A binder for this site has to cover greasy side chains on neighbouring helices while accommodating the charged residues and exposed backbone around them. Burying hydrocarbon is usually favourable, but a polar group that loses its water needs another partner. The target is a JAB domain-containing protein from Cytophagales, possibly a single domain of it.

Target sequence: MKIEINTMKRVAEISAKYEVKEEQKLGKVTYSGHAYEFAKEVFPVDLQHREALISIYLNRSNEILGYTVISLGGVSGTMADPKLVFQHALLCNASQFIIAHNHPSGNLEPSGHDLSLTQKLKLAGKLMDLPMIDHLILTTEGYKSFADEGLL

The starting design is a 73-residue minibinder, with an N-terminal loop lying along the target's strands and two helices facing the target's helices.

Starting sequence: VNYINPPQLDADGQRDYLATLERQSASMDAFLDAMEGVPDPSPEQRELRDIVRHFRALARAIMARLRADLAAR

Predicted structure:
Amino acid sequence: MKIEINTMKRVAEISAKYEVKEEQKLGKVTYSGHAYEFAKEVFPVDLQHREALISIYLNRSNEILGYTVISLGGVSGTMADPKLVFQHALLCNASQFIIAHNHPSGNLEPSGHDLSLTQKLKLAGKLMDLPMIDHLILTTEGYKSFADEGLL
Amino acid sequence: VNYINPPQLDADGQRDYLATLERQSASMDAFLDAMEGVPDPSPEQRELRDIVRHFRALARAIMARLRADLAAR
Repeated sequence: MKIEINTMKRVAEISAKYEVKEEQKLGKVTYSGHAYEFAKEVFPVDLQHREALISIYLNRSNEILGYTVISLGGVSGTMADPKLVFQHALLCNASQFIIAHNHPSGNLEPSGHDLSLTQKLKLAGKLMDLPMIDHLILTTEGYKSFADEGLL
Repeated sequence: VNYINPPQLDADGQRDYLATLERQSASMDAFLDAMEGVPDPSPEQRELRDIVRHFRALARAIMARLRADLAAR
């Protein structure tokens, strides 16, 4: 089937395009602050300038396998595609993941779009046995963890 | 700019990855089977179905590759 052949080629192409940093350990997430410091370190934009959203992938031991940039424009529907989040999760054999996005204003309150995206990823993750274990809102001064706040 | 460490797997690691994908695929199959019994799914149900269909196809492709690699060892 033509679609199945294209899927196999894409799997091989994605695997070949991933960079390997000489088997460096990227750290372990034992609490939300570890995820915040990692997310801040790797964030693709200035936290005060424009919105972006990343996904951080973990193994069962909470070790960071890697991250990917999901969106350069916030969390609204077409900007933050759940298919990209889970595609990378499967390809790196992630057991769980965290999403993180910033609010350039410094406001830590979740928007309606933040809440909607969180619900969608939580439901899809449960169905695929690939749980999202947190959602972080980042600023230069601190963060809000959905898990810590009981919003998951 | 996307940075993900690819899995570096010996045969035991490949078997563990395959087992994980089999469990995830079983969860996806169960959901999609249940959705066939829903004559008029909600917009949310349709969106979840489309996501799960997409990843079932990807999981199957990865499993086929792992099975071939293990058989060749």

All structures and effects on binding here are computed, not measured. Each mutant is built on, and compared with, the best design so far, called the incumbent.

What happens if F31, on the binder's first helix, gives up its contact ring for a small branched side chain? F31V alters a residue that rests against target L127. The mutant ranks about level with the starting design, which stays the incumbent. Valine still reaches L127, so the ring seems dispensable.

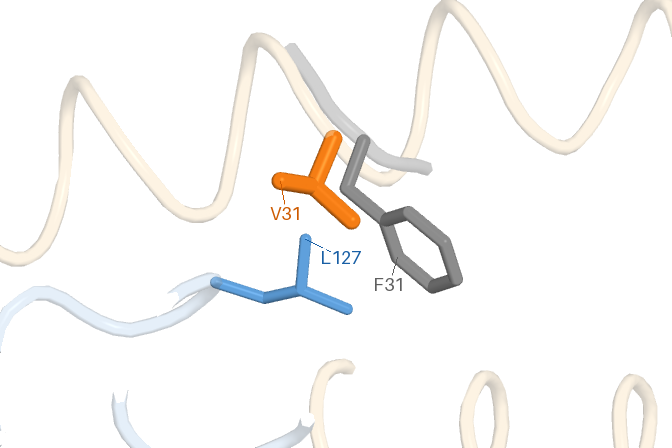
F31V beside target L127, with the old side chain in gray, the new one in orange and the target's residues in blue. Only one of the repeated predictions is pictured each time, with dashes for its possible hydrogen bonds; a bond that most other predictions lack is treated as absent in the text.

How does the middle of the second helix respond to an added hydroxyl? F55Y changes a ring that touches target K83, F86, Q87, L90 and M128. The ranking holds steady. Tyrosine keeps F86, L90 and M128 and trades K83 and Q87 for L130, but its hydroxyl finds no hydrogen bond, which may explain why nothing is gained.

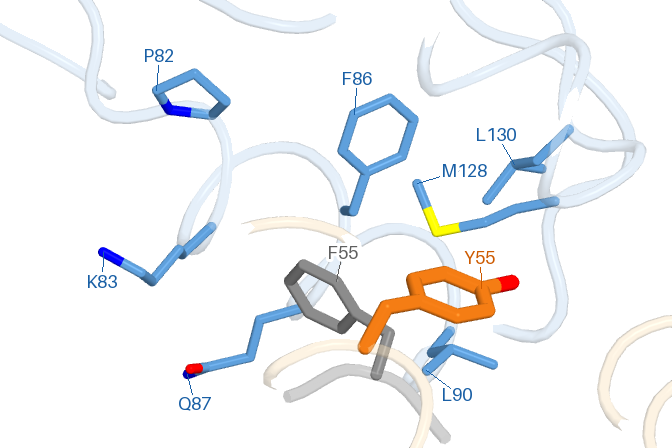
F55Y among target K83, F86, Q87, L90, M128 and L130.

What about replacing a charge with hydrocarbon near the start of that helix? E44L edits a glutamate with no steady target contact. This mutant ranks higher and becomes the incumbent. The leucine only grazes target L123, while binder V52 gains contact with target L127 and M128. A nonpolar neighbour may help the helix settle against this greasy patch, though so light a touch is an incomplete explanation.

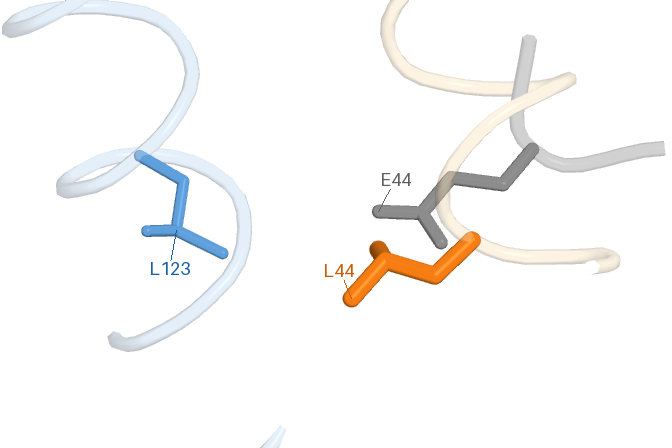
E44L near target L123.

With L44 in place, how does a small polar residue fare at position 55? F55N removes a ring that now lies against target F86, L90 and M128. The result is expected to be a stronger binder and takes over as incumbent. Asparagine keeps those contacts and hydrogen-bonds to the backbone of target K83 and Q87, while binder I51 gains target K83, F86 and A124. The short amide probably finds polar partners that neither phenylalanine nor tyrosine engages, and may let the helix sit closer.

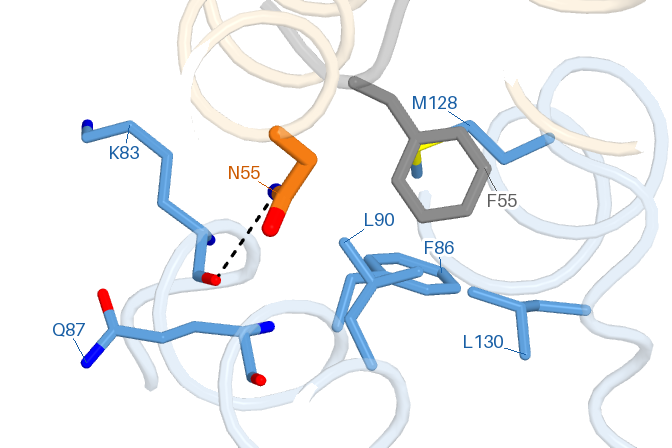
F55N among target K83, F86, Q87, L90 and M128.

What does a longer, positively charged side chain do on the first helix? Q24R replaces a glutamine that hydrogen-bonds to the backbone of target D129 and leans on L130. Predicted binding is essentially unchanged, so the incumbent carrying L44 and N55 remains. Arginine preserves both interactions and adds bonds to the backbone of target A94 and M128. Their benefit may be offset by the cost of stripping water from a charge.

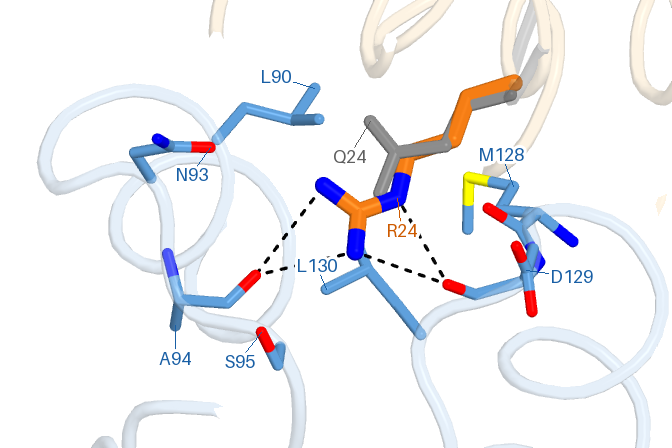
Q24R with target A94, M128, D129 and L130.

Does the sign of a charge matter late in the second helix? R65E reverses it at a binder residue with no stable target contact. The mutant ranks alongside the incumbent. Glutamate finds no partner either, suggesting that this position lies outside the working interface.

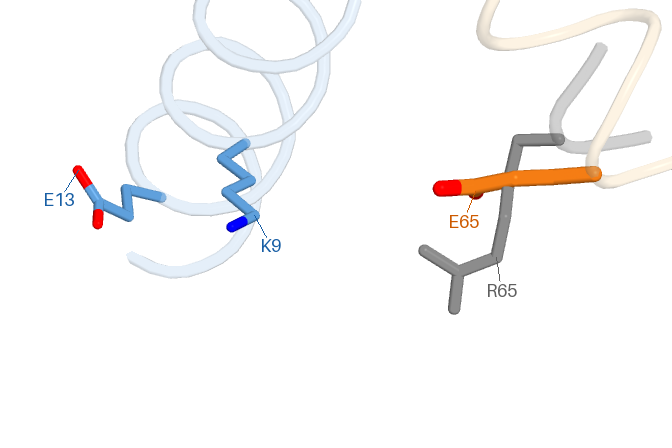
R65E with target K9 and E13.

How does a salt bridge respond to a shorter acid? E47D edits the binder's partner for target K120. The ranking barely moves. Aspartate maintains the bridge and nestles against the lysine, whose flexibility probably accommodates either length.

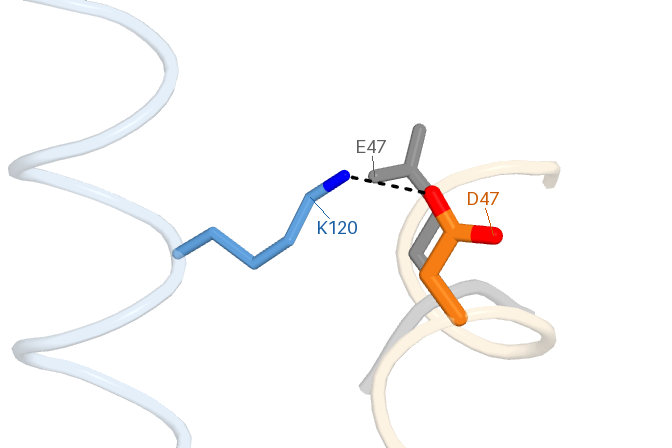
E47D beside target K120.

And what would an aromatic ring do at binder position 65? R65Y replaces the same unengaged arginine. It makes no real difference to the ranking. Tyrosine, like glutamate, establishes no lasting contact, so its chemistry apparently has nothing to act on.

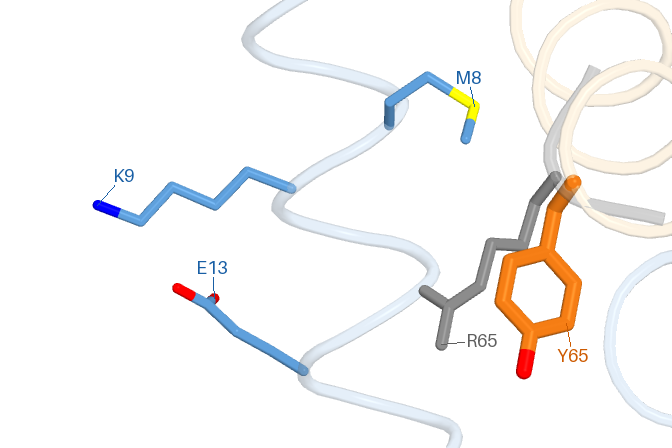
R65Y with target M8, K9 and E13.

How does the binder's N-terminal loop take an exchange of amide for ring? N2F changes a residue that hydrogen-bonds to target T68 and the backbone of V69. The mutant is expected to bind about as well as the incumbent. Phenylalanine loses those bonds, but lies against target Y18 and Y67 and pairs its backbone with that of Y67. One form of attachment seems to substitute for another.

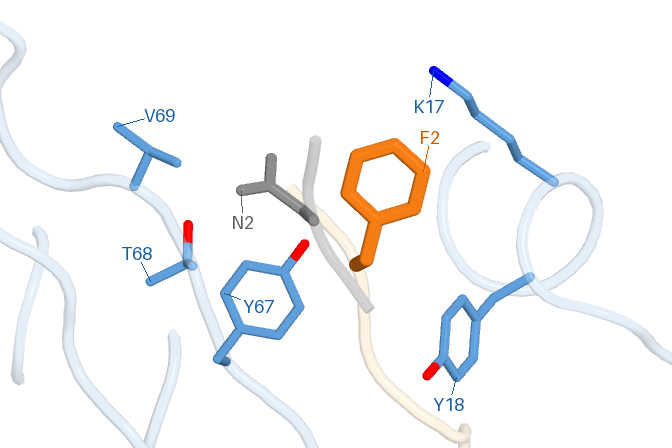
N2F with target Y18, Y67, T68 and V69.

What follows when a ring goes in at position 24? Q24Y replaces the glutamine that bonds to the backbone of target D129 and touches L130. This mutant is expected to be a weaker binder and is set aside. Tyrosine contacts target L90, D129 and L130 and bonds to the backbone of A94, but the D129 backbone bond disappears, as does binder V52's contact with target L127. Glutamine and arginine both make that bond, so a flexible donor probably suits this loop better than a rigid ring.

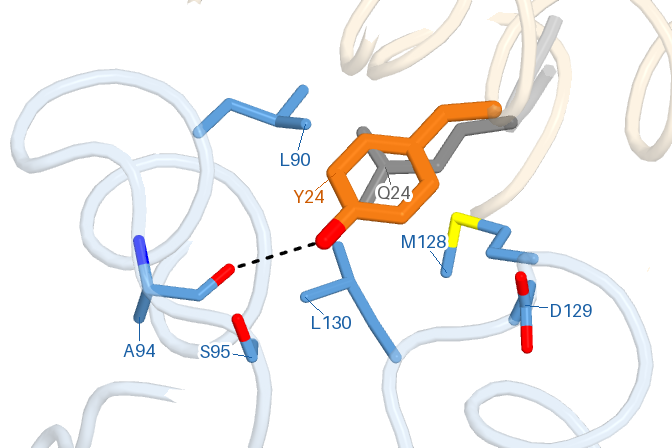
Q24Y among target L90, A94, D129 and L130.

What comes of enlarging the ring next to binder N55? H54W alters a histidine that touches target K83 and hydrogen-bonds to Q87. The two designs rank about equally. Tryptophan keeps K83 and reaches target R10 but gives up the Q87 bond, plausibly an even trade.

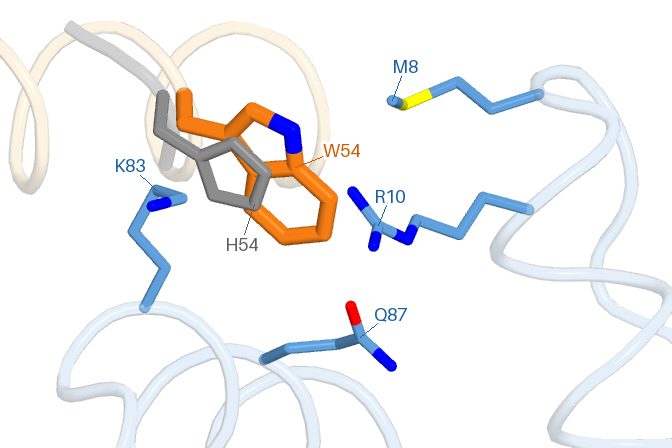
H54W with target R10, K83 and Q87.

How does leucine compare with asparagine further along the binder's loop? N5L edits a residue that hydrogen-bonds to the backbone of target L65, partly through its own backbone. The ranking stays where it was. Leucine has no steady target contact, so the L65 bonds appear to contribute little to the prediction.

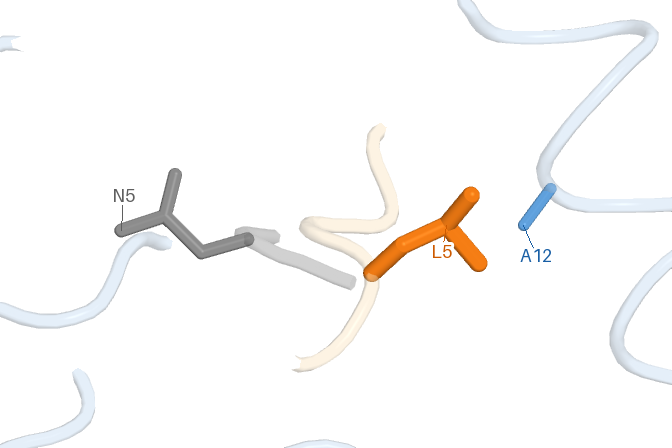
N5L with target A12, the old binder laid onto the new pose.

What if position 54 stays polar but loses its ring? H54Q replaces the histidine engaged with target K83 and Q87. Predicted binding is much the same. Glutamine retains only the K83 contact. As tryptophan also drops the Q87 bond without penalty, that bond looks optional.

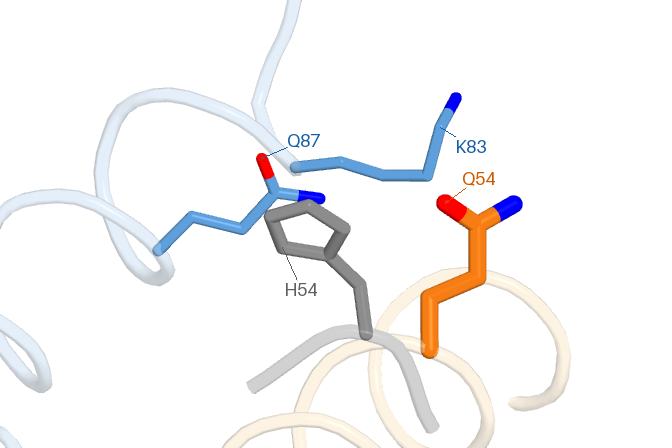
H54Q with target K83 and Q87.

How does the second helix respond to proline? A57P changes an alanine that has no persistent target contact. The mutant ranks neither higher nor lower, and proline makes no steady contact of its own. The contacts do not explain this tolerance. Proline lacks the backbone NH that a helix uses, so it could still carry a folding cost.

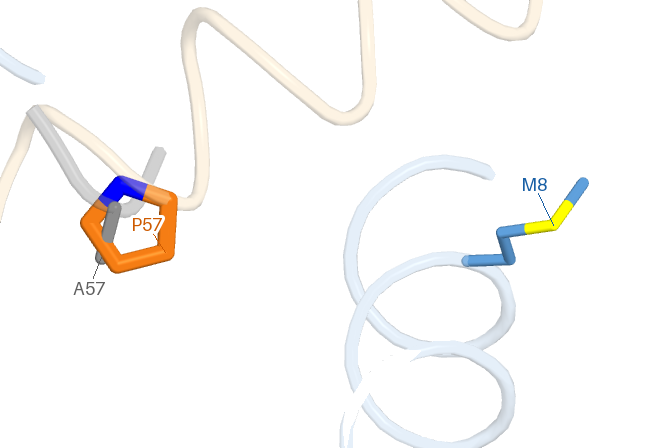
A57P with target M8.

Does side-chain shape matter at binder position 4? I4M unbranches a residue tucked against target Y57, T68, H88 and C92. The outcome is a near tie. Methionine keeps Y57 and C92 and exchanges the others for target Y18, G66 and Y67, presumably covering a comparable surface.

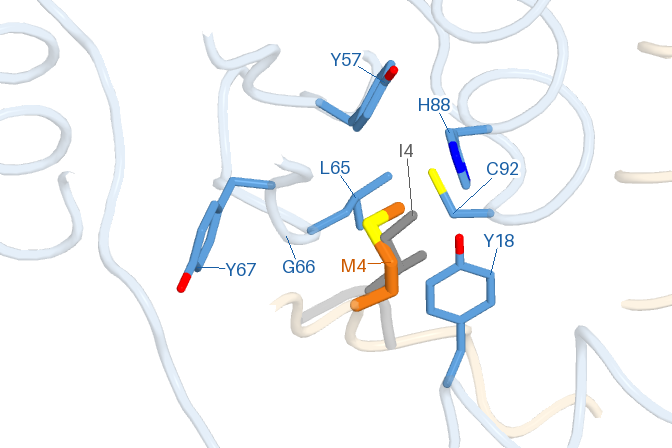
I4M among target Y18, Y57, G66, Y67, H88 and C92.

What does a small hydrophobe do at position 2? N2V removes the amide that bonds to target T68 and the V69 backbone. Again the ranking is about even. Valine merely brushes target Y18, Y67 and T68. With so little replacing them, the original bonds seem unnecessary for the predicted binding.

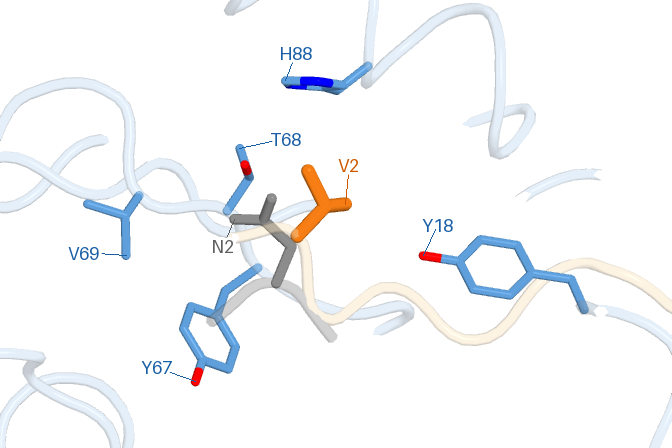
N2V with target Y18, Y67, T68 and V69.

And if position 5 is trimmed to a methyl group? N5A edits the asparagine paired with the backbone of target L65. The mutant keeps pace with the incumbent. Alanine loses the pairing and only skims target Y18 and E19, supporting the inference from leucine that this anchor is dispensable.

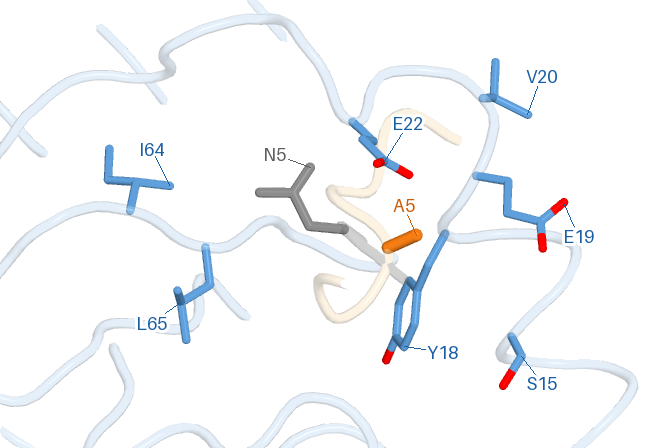
N5A with target Y18, E19 and L65.

How does a hydroxyl fare on the ring at position 31? F31Y modifies the binder's phenylalanine against target L127. No appreciable change in binding is predicted. Tyrosine holds that contact, as valine does, so a nonpolar face of either size appears sufficient.

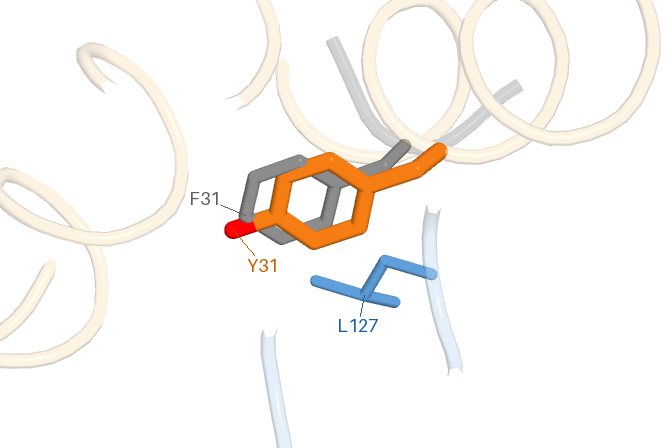
F31Y beside target L127.

What happens when position 4 becomes smaller and polar? I4T replaces the isoleucine lodged against target Y57, T68, H88 and C92. The mutant ranks about the same, and the incumbent stands. The pose shifts, however: threonine makes only glancing contact with target V20, L65 and G66, and binder N2 loses its hold on target T68. Position 4 may help place the loop, while the helices probably supply most of the predicted binding.

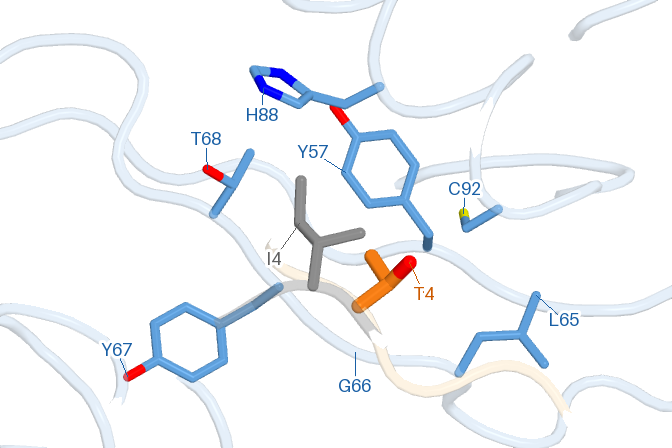
I4T with target Y57, L65, G66, T68, H88 and C92.

The best design overall carries E44L and F55N. It ranks far higher than the start, and its interface is predicted with confidence.

Final sequence: VNYINPPQLDADGQRDYLATLERQSASMDAFLDAMEGVPDPSPLQRELRDIVRHNRALARAIMARLRADLAAR

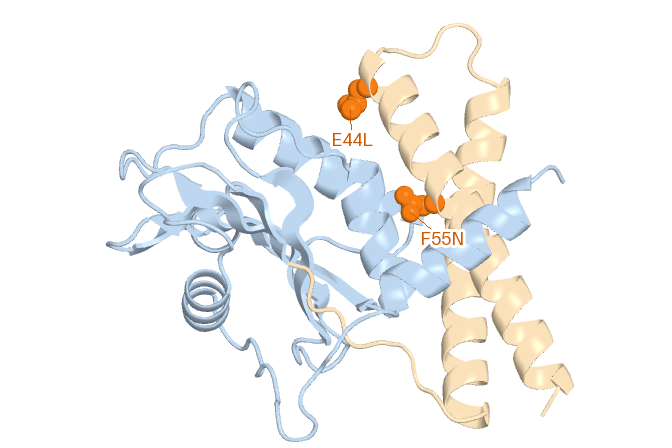
The final complex, with the target in pale blue, the binder in pale orange and the side chains that differ from the start as orange spheres.

For this target, the predictions favour a hydrophobic helical face with well-placed hydrogen-bond donors. Binder L48, I51, V52, L58 and I62 cover the target's helices around F86, L90, L91, L123, L127 and M128, and binder Y17 bonds to the backbone of target L90 and L91. These roles are inferred from contacts alone, since none of those binder positions is edited.

Among the tested positions, the predictions favour leucine over glutamate at 44, asparagine over an aromatic ring at 55, and a flexible donor at 24 that reaches the backbone of target D129. Either acid serves at 47 opposite target K120, and small or large hydrophobes serve at 31. Binder positions 2, 5, 54 and 65 are permissive, while a sizeable hydrophobe at 4 seems to preserve the pose. The edit to avoid is tyrosine at 24, where touching more of the target comes with the loss of a backbone hydrogen bond and weaker predicted binding.